# Fitting a helical minibinder to a GxxExxY protein

How does a small protein hold on to a surface where tyrosines and aliphatic side chains sit among charged ones? It must cover the nonpolar groups without stranding polar ones away from water or a partner. Here that surface belongs to a GxxExxY protein from Candidatus Magasanikbacteria, and the binder has 70 residues. All structures and outcomes below are computed, not measured.

Target sequence: MRRVELLHRELSYTVRGILYTVHNYLGQHRNEKQYCDAIERGLQVKEVPYVREFALPPSFDGERKGRNRVDFLVDDSIIVEVKAIPRLTRNAYHQCMRYLVSSGKELCFLVNFYPDNLYIKRILNPNLLKKNQ

Starting binder: EEETEFDKLLKKQAKKQDKALKKYRKKGKKILKKLGEEVTEESIDEVAMPMFDKYMGKLGKEERRRRARQ

Co-folded model of the target and the binder:
């Protein structure tokens, strides 16, 4: 149990390092594809397994297959969603929560490259959180 | 294969990140103890990560500005 937490932590740190490096290297004013291309390069250099444009299961009955794609699924564990927009919305946050619930993954990084300071929101799967609160 | 500027930045960033993480996790533990909150790896990171992210953002911004002046 604690060993699994440590793996997610170390993987999380590796992913964050790549994200900061990409933002530092490219700066502001790129599109999402450019940031994603650089993130992919970083994953390759660090020899971290990943799937780009990973199709998630439908989030509700009747939803069309393949409708939900995340930018990255890293090491079959961490979902990474990339934005380059002036302001993140609550809808983006809720979408990531739905992605976690439908996929069964524990952790998503919602990342916005638009600000001068890189924004990373760490989102945990609500179904996997402890109920001691 | 040749080491690119991006590859060099990845290595440099990893070192800076390790130092900052240790610093802000230690500060996070201190804050949690002072508040009487539960000290776990998750609670430490929840307190530490906003400070860490802000610091790393400042470093990135300063570095980008330095390169632009050259």
């Amino acid at each position: 149990m604690r060993r699994v937490e440590l793996l997610h932590r170390e993987l999380s740190y590796t992913v964050r390092g790549i994200l900061y490096t990409v933002h530092n290297y490219l700066g502001q004013h790129r599109n999402e594809k450019q940031y994603c291309d650089a993130i992919e390069r970083g994953l390759q250099v660090k020899e971290v397994p990943y799937v780009r444009e990973f199709a998630l299961p439908p989030s509700f009955d009747g939803e069309r297959k393949g409708r939900n794609r995340v930018d990255f699924l890293v090491d079959d564990s961490i979902i990474v969603e990339v934005k380059a927009i002036p302001r993140l919305t609550r809808n983006a946050y809720h979408q990531c929560m739905r992605y976690l619930v439908s996929s069964g993954k524990e952790l998503c990084f919602l990342v916005n490259f638009y600000p001068d300071n890189l924004y990373i929101k760490r989102i945990l799967n609500p179904n996997l959180l402890k109920k001691n609160q | 294969e040749e080491e690119t500027e991006f590859d060099k930045l990845l290595k440099k960033q990893a070192k800076k990140q390790d130092k900052a993480l240790k610093k802000y996790r230690k500060k996070g533990k201190k804050i949690l103890k002072k508040l009487g909150e539960e000290v776990t790896e998750e609670s430490i990171d929840e307190v530490a990560m906003p400070m860490f992210d802000k610091y790393m953002g400042k470093l990135g911004k300063e570095e980008r500005r330095r390169r632009a002046r050259q």

Mutations are always in the binder. Each mutant is built on and compared with the incumbent, the best design so far.

## Around target Asn24 and Tyr25

In binder helix 2, Arg64 hydrogen-bonds to target His23, rests against Asn24 and forms a salt bridge with Asp116. What does Arg64Gln do?

It is predicted to be harmless but no improvement, so the incumbent stays. Gln64 hydrogen-bonds to the backbone of target His23 and Asn24, which may offset the lost salt bridge.

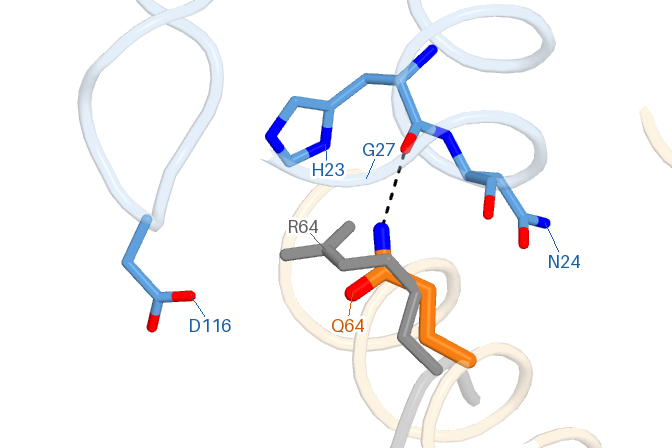
Arg64Gln, with the old side chain gray, the new one orange, and target His23, Asn24 and Asp116 blue. Here and below, any dashes link polar atoms that lie close in one sampled model; the discussion ignores those that don't recur across predictions.

In binder helix 1, Phe6 nestles among target Thr21, Val22, Tyr25, Arg41 and Gly42. How does Phe6Asp fare?

It underperforms severely in silico, and no reliable binding pose emerges. A small carboxylate probably cannot replace the ring's nonpolar surface, even with an arginine nearby.

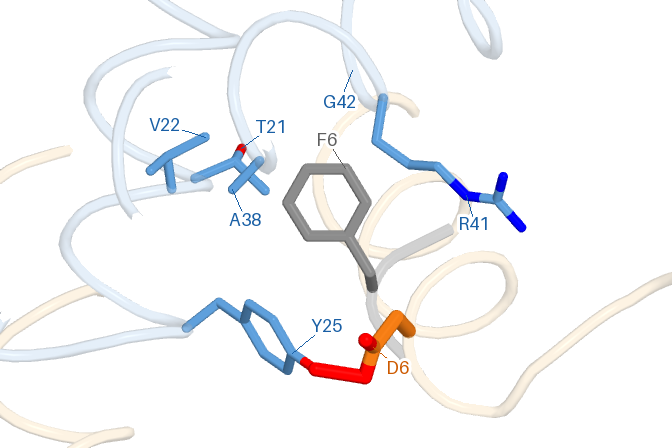
Phe6Asp among target Thr21, Val22, Tyr25 and Arg41.

Binder Leu9 lies against target Thr21 and Tyr25, binder Arg25 sits near the similarly charged target Arg9, and binder Arg67 hydrogen-bonds to the backbone of target Asn24. What follows from Leu9Lys, Arg25Gln and Arg67His?

The combination is predicted to be harmful. Lys9 keeps only target Tyr25, Gln25 grazes target Arg9, and His67 has no lasting contact. These losses seem to outweigh any relief of repulsion.

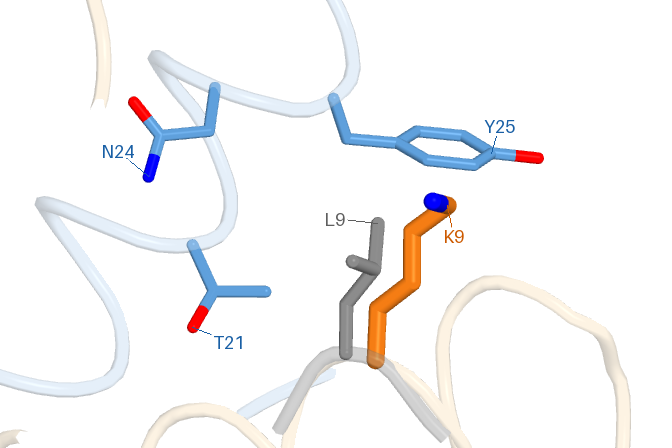
Leu9Lys beside target Thr21, Asn24 and Tyr25.

Binder Glu5 brushes target Tyr25, binder Asp53 pairs with target Arg16 and hydrogen-bonds to Tyr20, and binder Arg64 reaches target His23, Asn24 and Asp116. What about Glu5Lys, Asp53Pro and Arg64Trp?

This mutant underperforms badly in silico and cannot be placed with confidence. Proline, which lacks the backbone NH that a helix uses, may disrupt helix 2, though the other mutations could contribute.

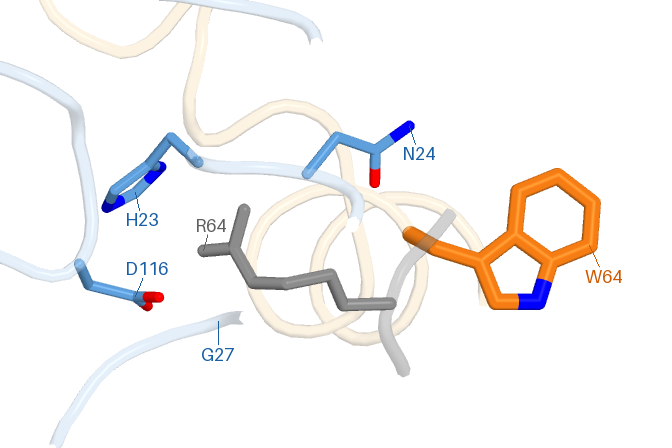
Arg64Trp laid onto the earlier design's pose, near target His23, Asn24 and Asp116.

Next to Phe6 and its niche by target Val22, binder Asp7 pairs with target Arg41. Further along, binder Gln17 hydrogen-bonds to the backbone of target Tyr13 and Gly17. What do Phe6Glu, Asp7Glu and Gln17Leu do together?

They are predicted to be very harmful, leaving the pose uncertain. Another carboxylate at position 6 could suffice to explain this, but its effect is not isolated.

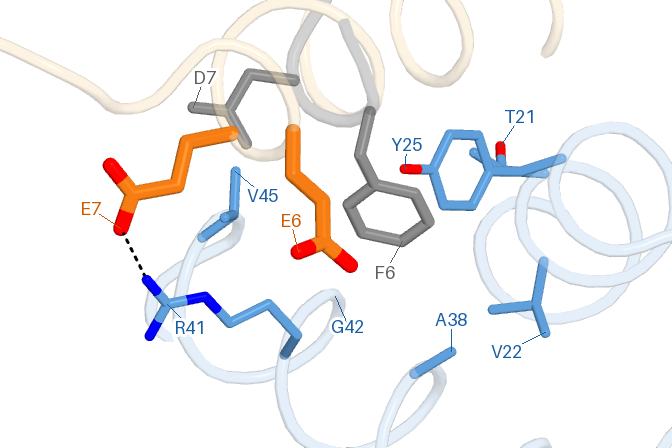
Phe6Glu and Asp7Glu near target Val22, Tyr25, Arg41 and Val45.

Suppose Phe6Ala trims the ring beside target Val22, Leu21Phe enlarges a residue touching target Tyr13, and Arg25Lys keeps the positive charge near target Arg9. What happens?

The mutant underperforms by a wide margin in silico, with no dependable pose. Since alanine is uncharged, simply emptying the niche may be costly, although the other mutations cloud that inference.

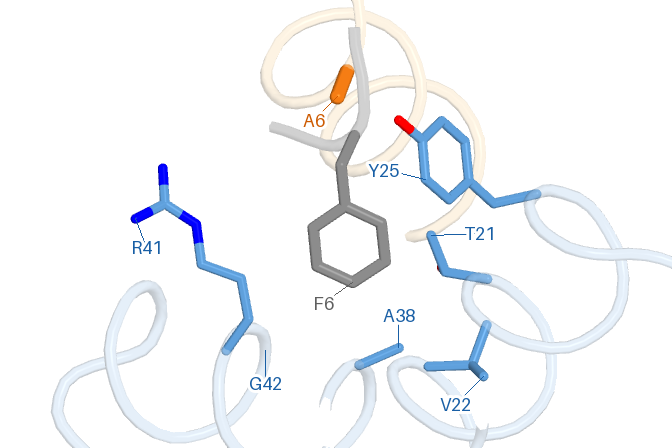
Phe6Ala laid onto the earlier design's pose, among target Thr21, Val22, Tyr25 and Arg41.

Asp7Val and Asp53Pro replace the salt-bridge partners of target Arg41 and Arg16, while Glu63Leu alters a residue resting on target Asn24. How does this set compare?

It is predicted to be very harmful, and the binder finds no convincing placement. Proline within helix 2 is again a suspect, as is the loss of the charge pairs.

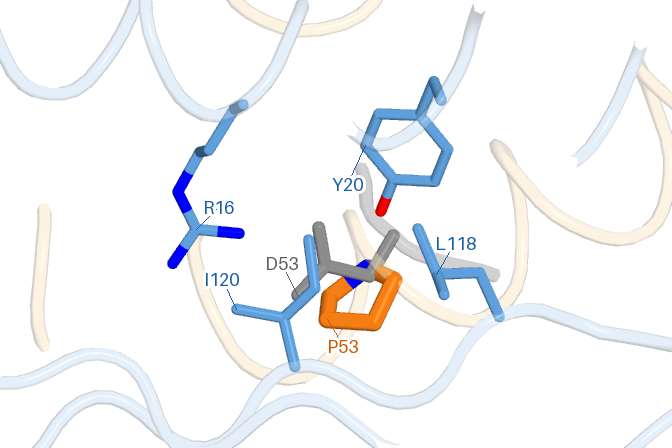
Asp53Pro laid onto the earlier design's pose, near target Arg16 and Tyr20.

Phe6Ile puts a branched aliphatic group where the ring meets target Thr21, Val22, Tyr25, Arg41 and Gly42. What is the result?

It underperforms in silico, though less drastically than Phe6Asp. Ile6 reaches only target Tyr25, suggesting that the niche calls for phenylalanine's size and shape as well as its hydrophobicity.

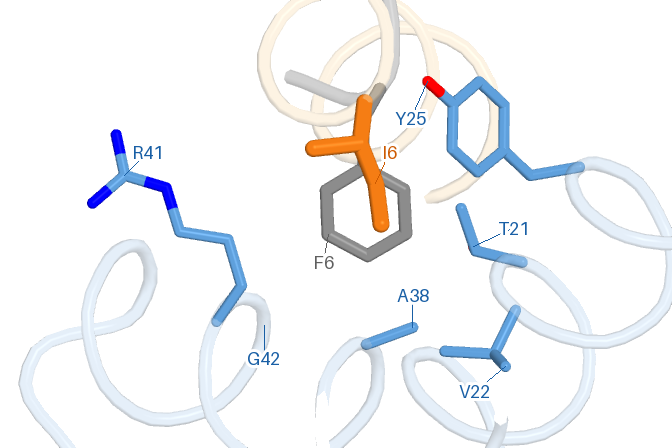
Phe6Ile among target Thr21, Val22, Tyr25 and Arg41.

## Along the target helix from Arg9, and its flanks

Target Arg9 lies near binder Arg25 and pairs with binder Glu41, while binder Arg67 bonds to the backbone of target Asn24. What comes of Arg25Tyr, Glu41Lys and Arg67Lys?

Together they are predicted to be harmless, without gain, so the starting design remains the incumbent. Lys41 brings like charge near target Arg9, and Lys67 loses steady contact. Tyr25, however, leans on and hydrogen-bonds to that arginine, and binder Glu42 pairs with target Arg3, so gains and losses plausibly cancel.

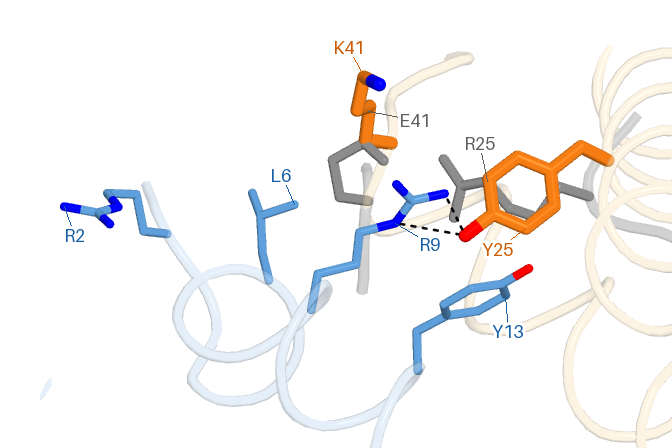
Glu41Lys and Arg25Tyr near target Leu6, Arg9 and Tyr13.

Binder Gln13 touches target Tyr20, binder Glu46 has no steady partner, and binder Gly57 only skims target Tyr20 and Asn117. How do Gln13Leu, Glu46His and Gly57Tyr fare?

This mutant outperforms the incumbent in silico and replaces it. Leu13 lies against target Thr21 and Asn24, His46 remains unengaged, and Tyr57 contacts target Asp116 and Asn117, hydrogen-bonding to the former. Tyrosine may fill a gap and support the helix better than glycine, but no single mutation can be credited.

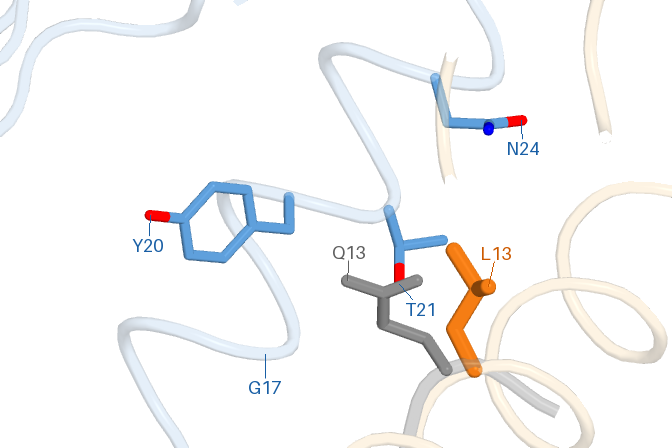
Gln13Leu beside target Tyr20, Thr21 and Asn24.

Leu21, in binder helix 1, rests on target Tyr13. What does Leu21Lys change?

It is predicted to be helpful and is carried forward. Lys21 still touches target Tyr13 and adds a salt bridge to Glu10. Lysine probably suits this spot because its hydrocarbon stem covers the ring while its charged tip reaches the acid.

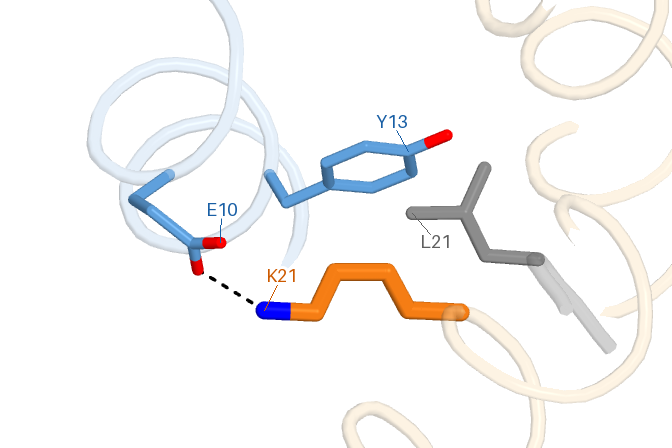
Leu21Lys with target Glu10 and Tyr13.

Binder Leu9 touches target Thr21 and Tyr25, binder Gln17 now hydrogen-bonds to target Thr21 and the Gly17 backbone, and the backbone of binder Gly60 bonds to target Asn24. What about Leu9Arg, Gln17Leu and Gly60Ala?

In silico, the mutant underperforms heavily. Arg9 retains only target Tyr25, Leu17 touches target Gly17 without hydrogen bonds, and Ala60 rests on target Asn24. Lost polar bonds and thinner coverage of target Thr21 are likely contributors.

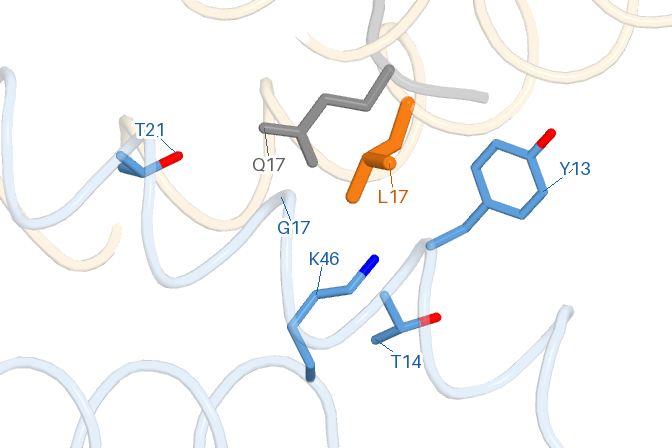
Gln17Leu near target Tyr13, Gly17 and Thr21.

Glu42, in binder helix 2, presses against target Glu5, acid beside acid. How does Glu42Gln compare?

The mutation is predicted to be harmless but brings no advantage, and it is not kept. Gln42 hydrogen-bonds to target Glu5. Perhaps water already screens the repulsion, leaving little to gain.

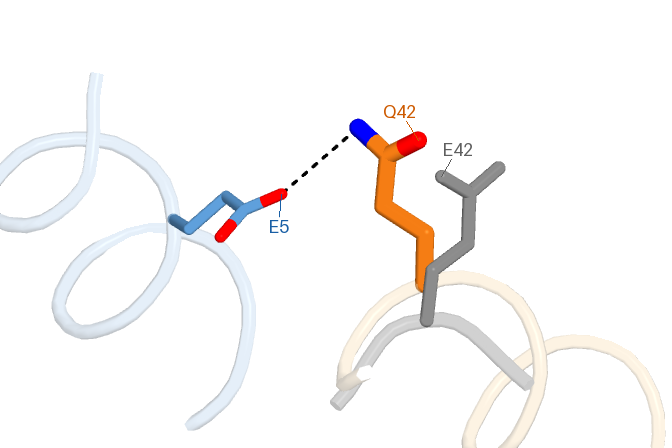
Glu42Gln beside target Glu5.

Further along helix 2, Met49 lies across target Tyr13 and Arg16. What does Met49Glu do?

It underperforms in silico. Glu49 still touches target Arg16 and gains a salt bridge with Arg122, but leaves Tyr13. The new charge pair apparently does not repay the lost nonpolar contact and the cost of stripping water from a carboxylate.

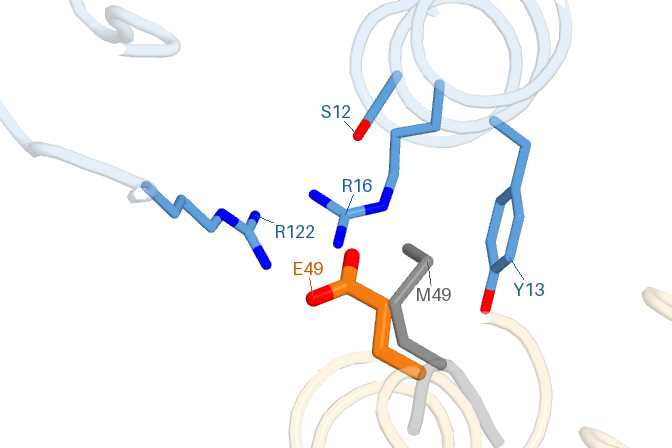
Met49Glu among target Tyr13, Arg16 and Arg122.

Binder Glu5 grazes target Tyr25, binder Lys11 touches target Val45, and binder Arg67 hydrogen-bonds to target Asn24. What follows from Glu5Ile, Lys11Tyr and Arg67Met?

The set is predicted to be harmful. Ile5 and Tyr11 keep much the same contacts, whereas Met67 has no steady partner and binder Gly60 loses its bond to target Asn24. Weaker hydrogen bonding around that asparagine is a plausible cause.

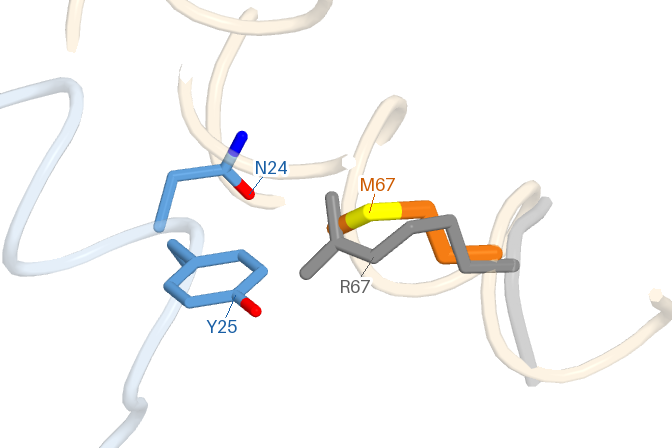
Arg67Met near target Asn24 and Tyr25.

## The target's N-terminal loop and the adjoining helix

Binder Leu13 touches target Thr21, binder Glu42 abuts target Glu5, and binder Asp53 pairs with target Arg16 and bonds to Tyr20. What happens with Leu13Gln, Glu42Gln and Asp53Ile?

The mutant outperforms the incumbent in silico, and all three mutations are kept. The restored Gln13 hydrogen-bonds to target Thr21 and Asn24, Gln42 bonds to the backbone of target Leu6, and Ile53 lies against target Arg16. Binder His46 now also meets target Arg3 and Leu6. Because Glu42Gln alone makes no clear difference, the gain probably involves the other mutations or their combination with it.

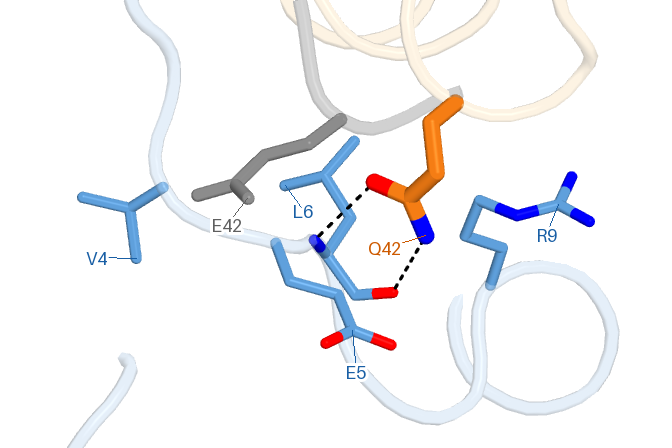
Glu42Gln beside target Val4, Glu5, Leu6 and Arg9.

Ala48, in binder helix 2, scarcely reaches target Tyr13. How does the larger side chain of Ala48Ile fare?

It is predicted to be harmful. Ile48 makes no more contact than alanine, so its own contacts do not explain the result. Elsewhere, binder Leu10, Ile53 and Tyr57 lose target Arg41, Arg16 and Leu118, respectively, hinting at a shifted fit.

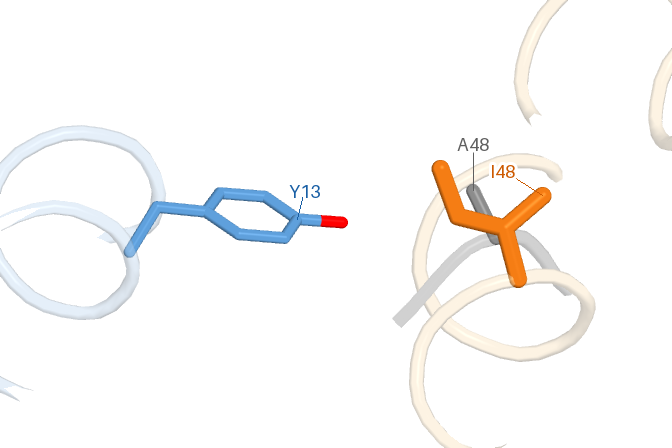
Ala48Ile near target Tyr13.

Binder Gln42 touches target Glu5 and bonds to the Leu6 backbone, binder Val47 brushes target Arg3, and binder Arg67 now rests on target Tyr25. What do Gln42Glu, Val47Gln and Arg67Glu do?

This mutant underperforms in silico. Glu42 loses the backbone bond and returns negative charge beside target Glu5, while Gln47 and Glu67 make no lasting contact. Binder Gln13 also loses its hydrogen bonds, so the cost may be spread over several sites.

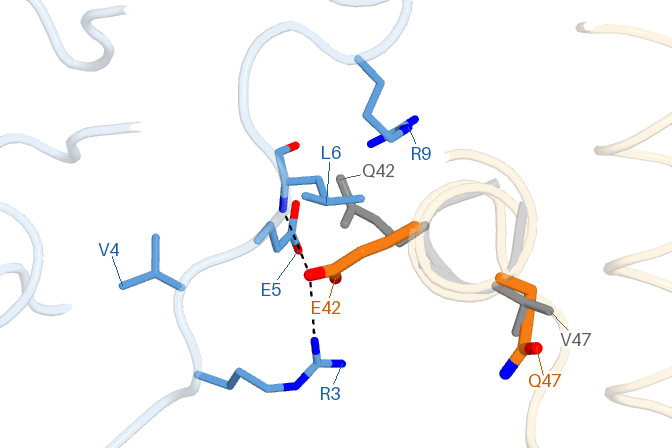
Gln42Glu and Val47Gln near target Arg3, Glu5 and Leu6.

Binder Gln17 bonds to target Gly17 and Thr21, while binder Leu32 and Val47 only skim target Arg3. What comes of Gln17Arg, Leu32Val and Val47Leu?

The combination is predicted to be harmful. Arg17 lies against target Thr14 without glutamine's hydrogen bonds, and neither Val32 nor Leu47 holds a contact. Arginine may be too long for the spot that the amide fits, though its effect is not isolated.

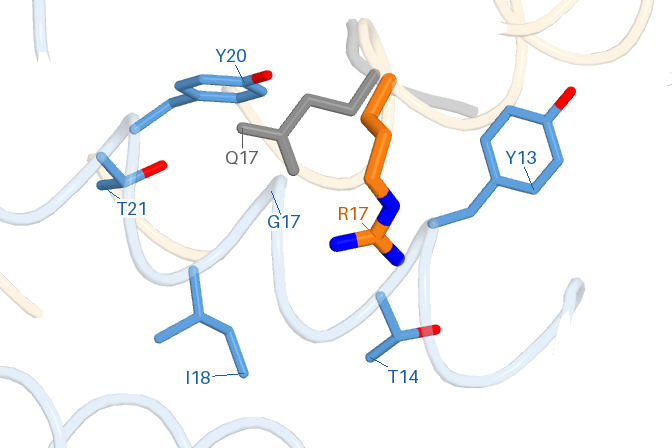
Gln17Arg near target Thr14, Gly17 and Thr21.

## The whole interface

The best design overall is the incumbent produced by Leu13Gln, Glu42Gln and Asp53Ile. It far outperforms the start in silico and has a confidently predicted interface. With position 13 back to glutamine, its net mutations are Leu21Lys, Glu42Gln, Glu46His, Asp53Ile and Gly57Tyr.

Final binder: EEETEFDKLLKKQAKKQDKAKKKYRKKGKKILKKLGEEVTEQSIDHVAMPMFIKYMYKLGKEERRRRARQ

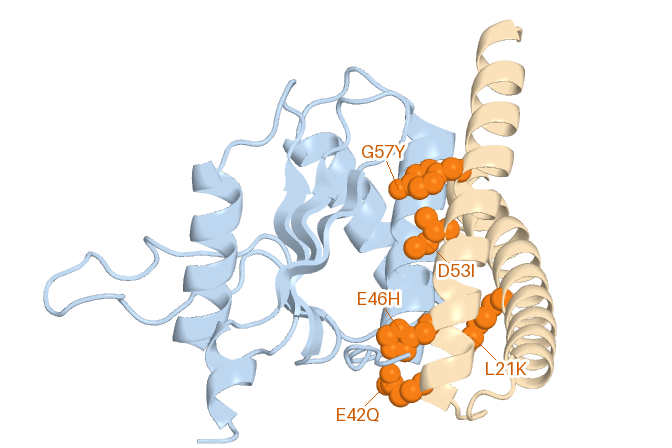
The final complex, with the target pale blue, the binder pale orange and side chains that differ from the start as orange spheres.

On binder helix 1, the predictions favor phenylalanine at position 6, seated among target Val22, Tyr25, Ala38 and Arg41, with the binder's Leu9 and Leu10 alongside. They favor glutamine at 17 to bond with target Gly17 and Thr21, although it is only ever changed along with other residues, and lysine at 21 to span target Tyr13 and Glu10.

On helix 2, they favor nonpolar methionine over glutamate at 49, against target Tyr13, and small alanine over isoleucine at 48. Support for the rest comes from combined mutations: Gln42 and His46 along the target's N-terminal loop, Ile53 on target Arg16, Tyr57 between target Tyr20 and Leu118, and Arg67 near target Asn24 and Tyr25. Position 64 tolerates glutamine, at least in the starting design.

The predictions argue against small, acidic or branched replacements for Phe6, proline within helix 2, and giving up hydrogen bonds around target Thr21 and Asn24. They favor a new salt bridge when the nonpolar contact survives, as with Lys21, and disfavor one that comes at its expense, as with Glu49.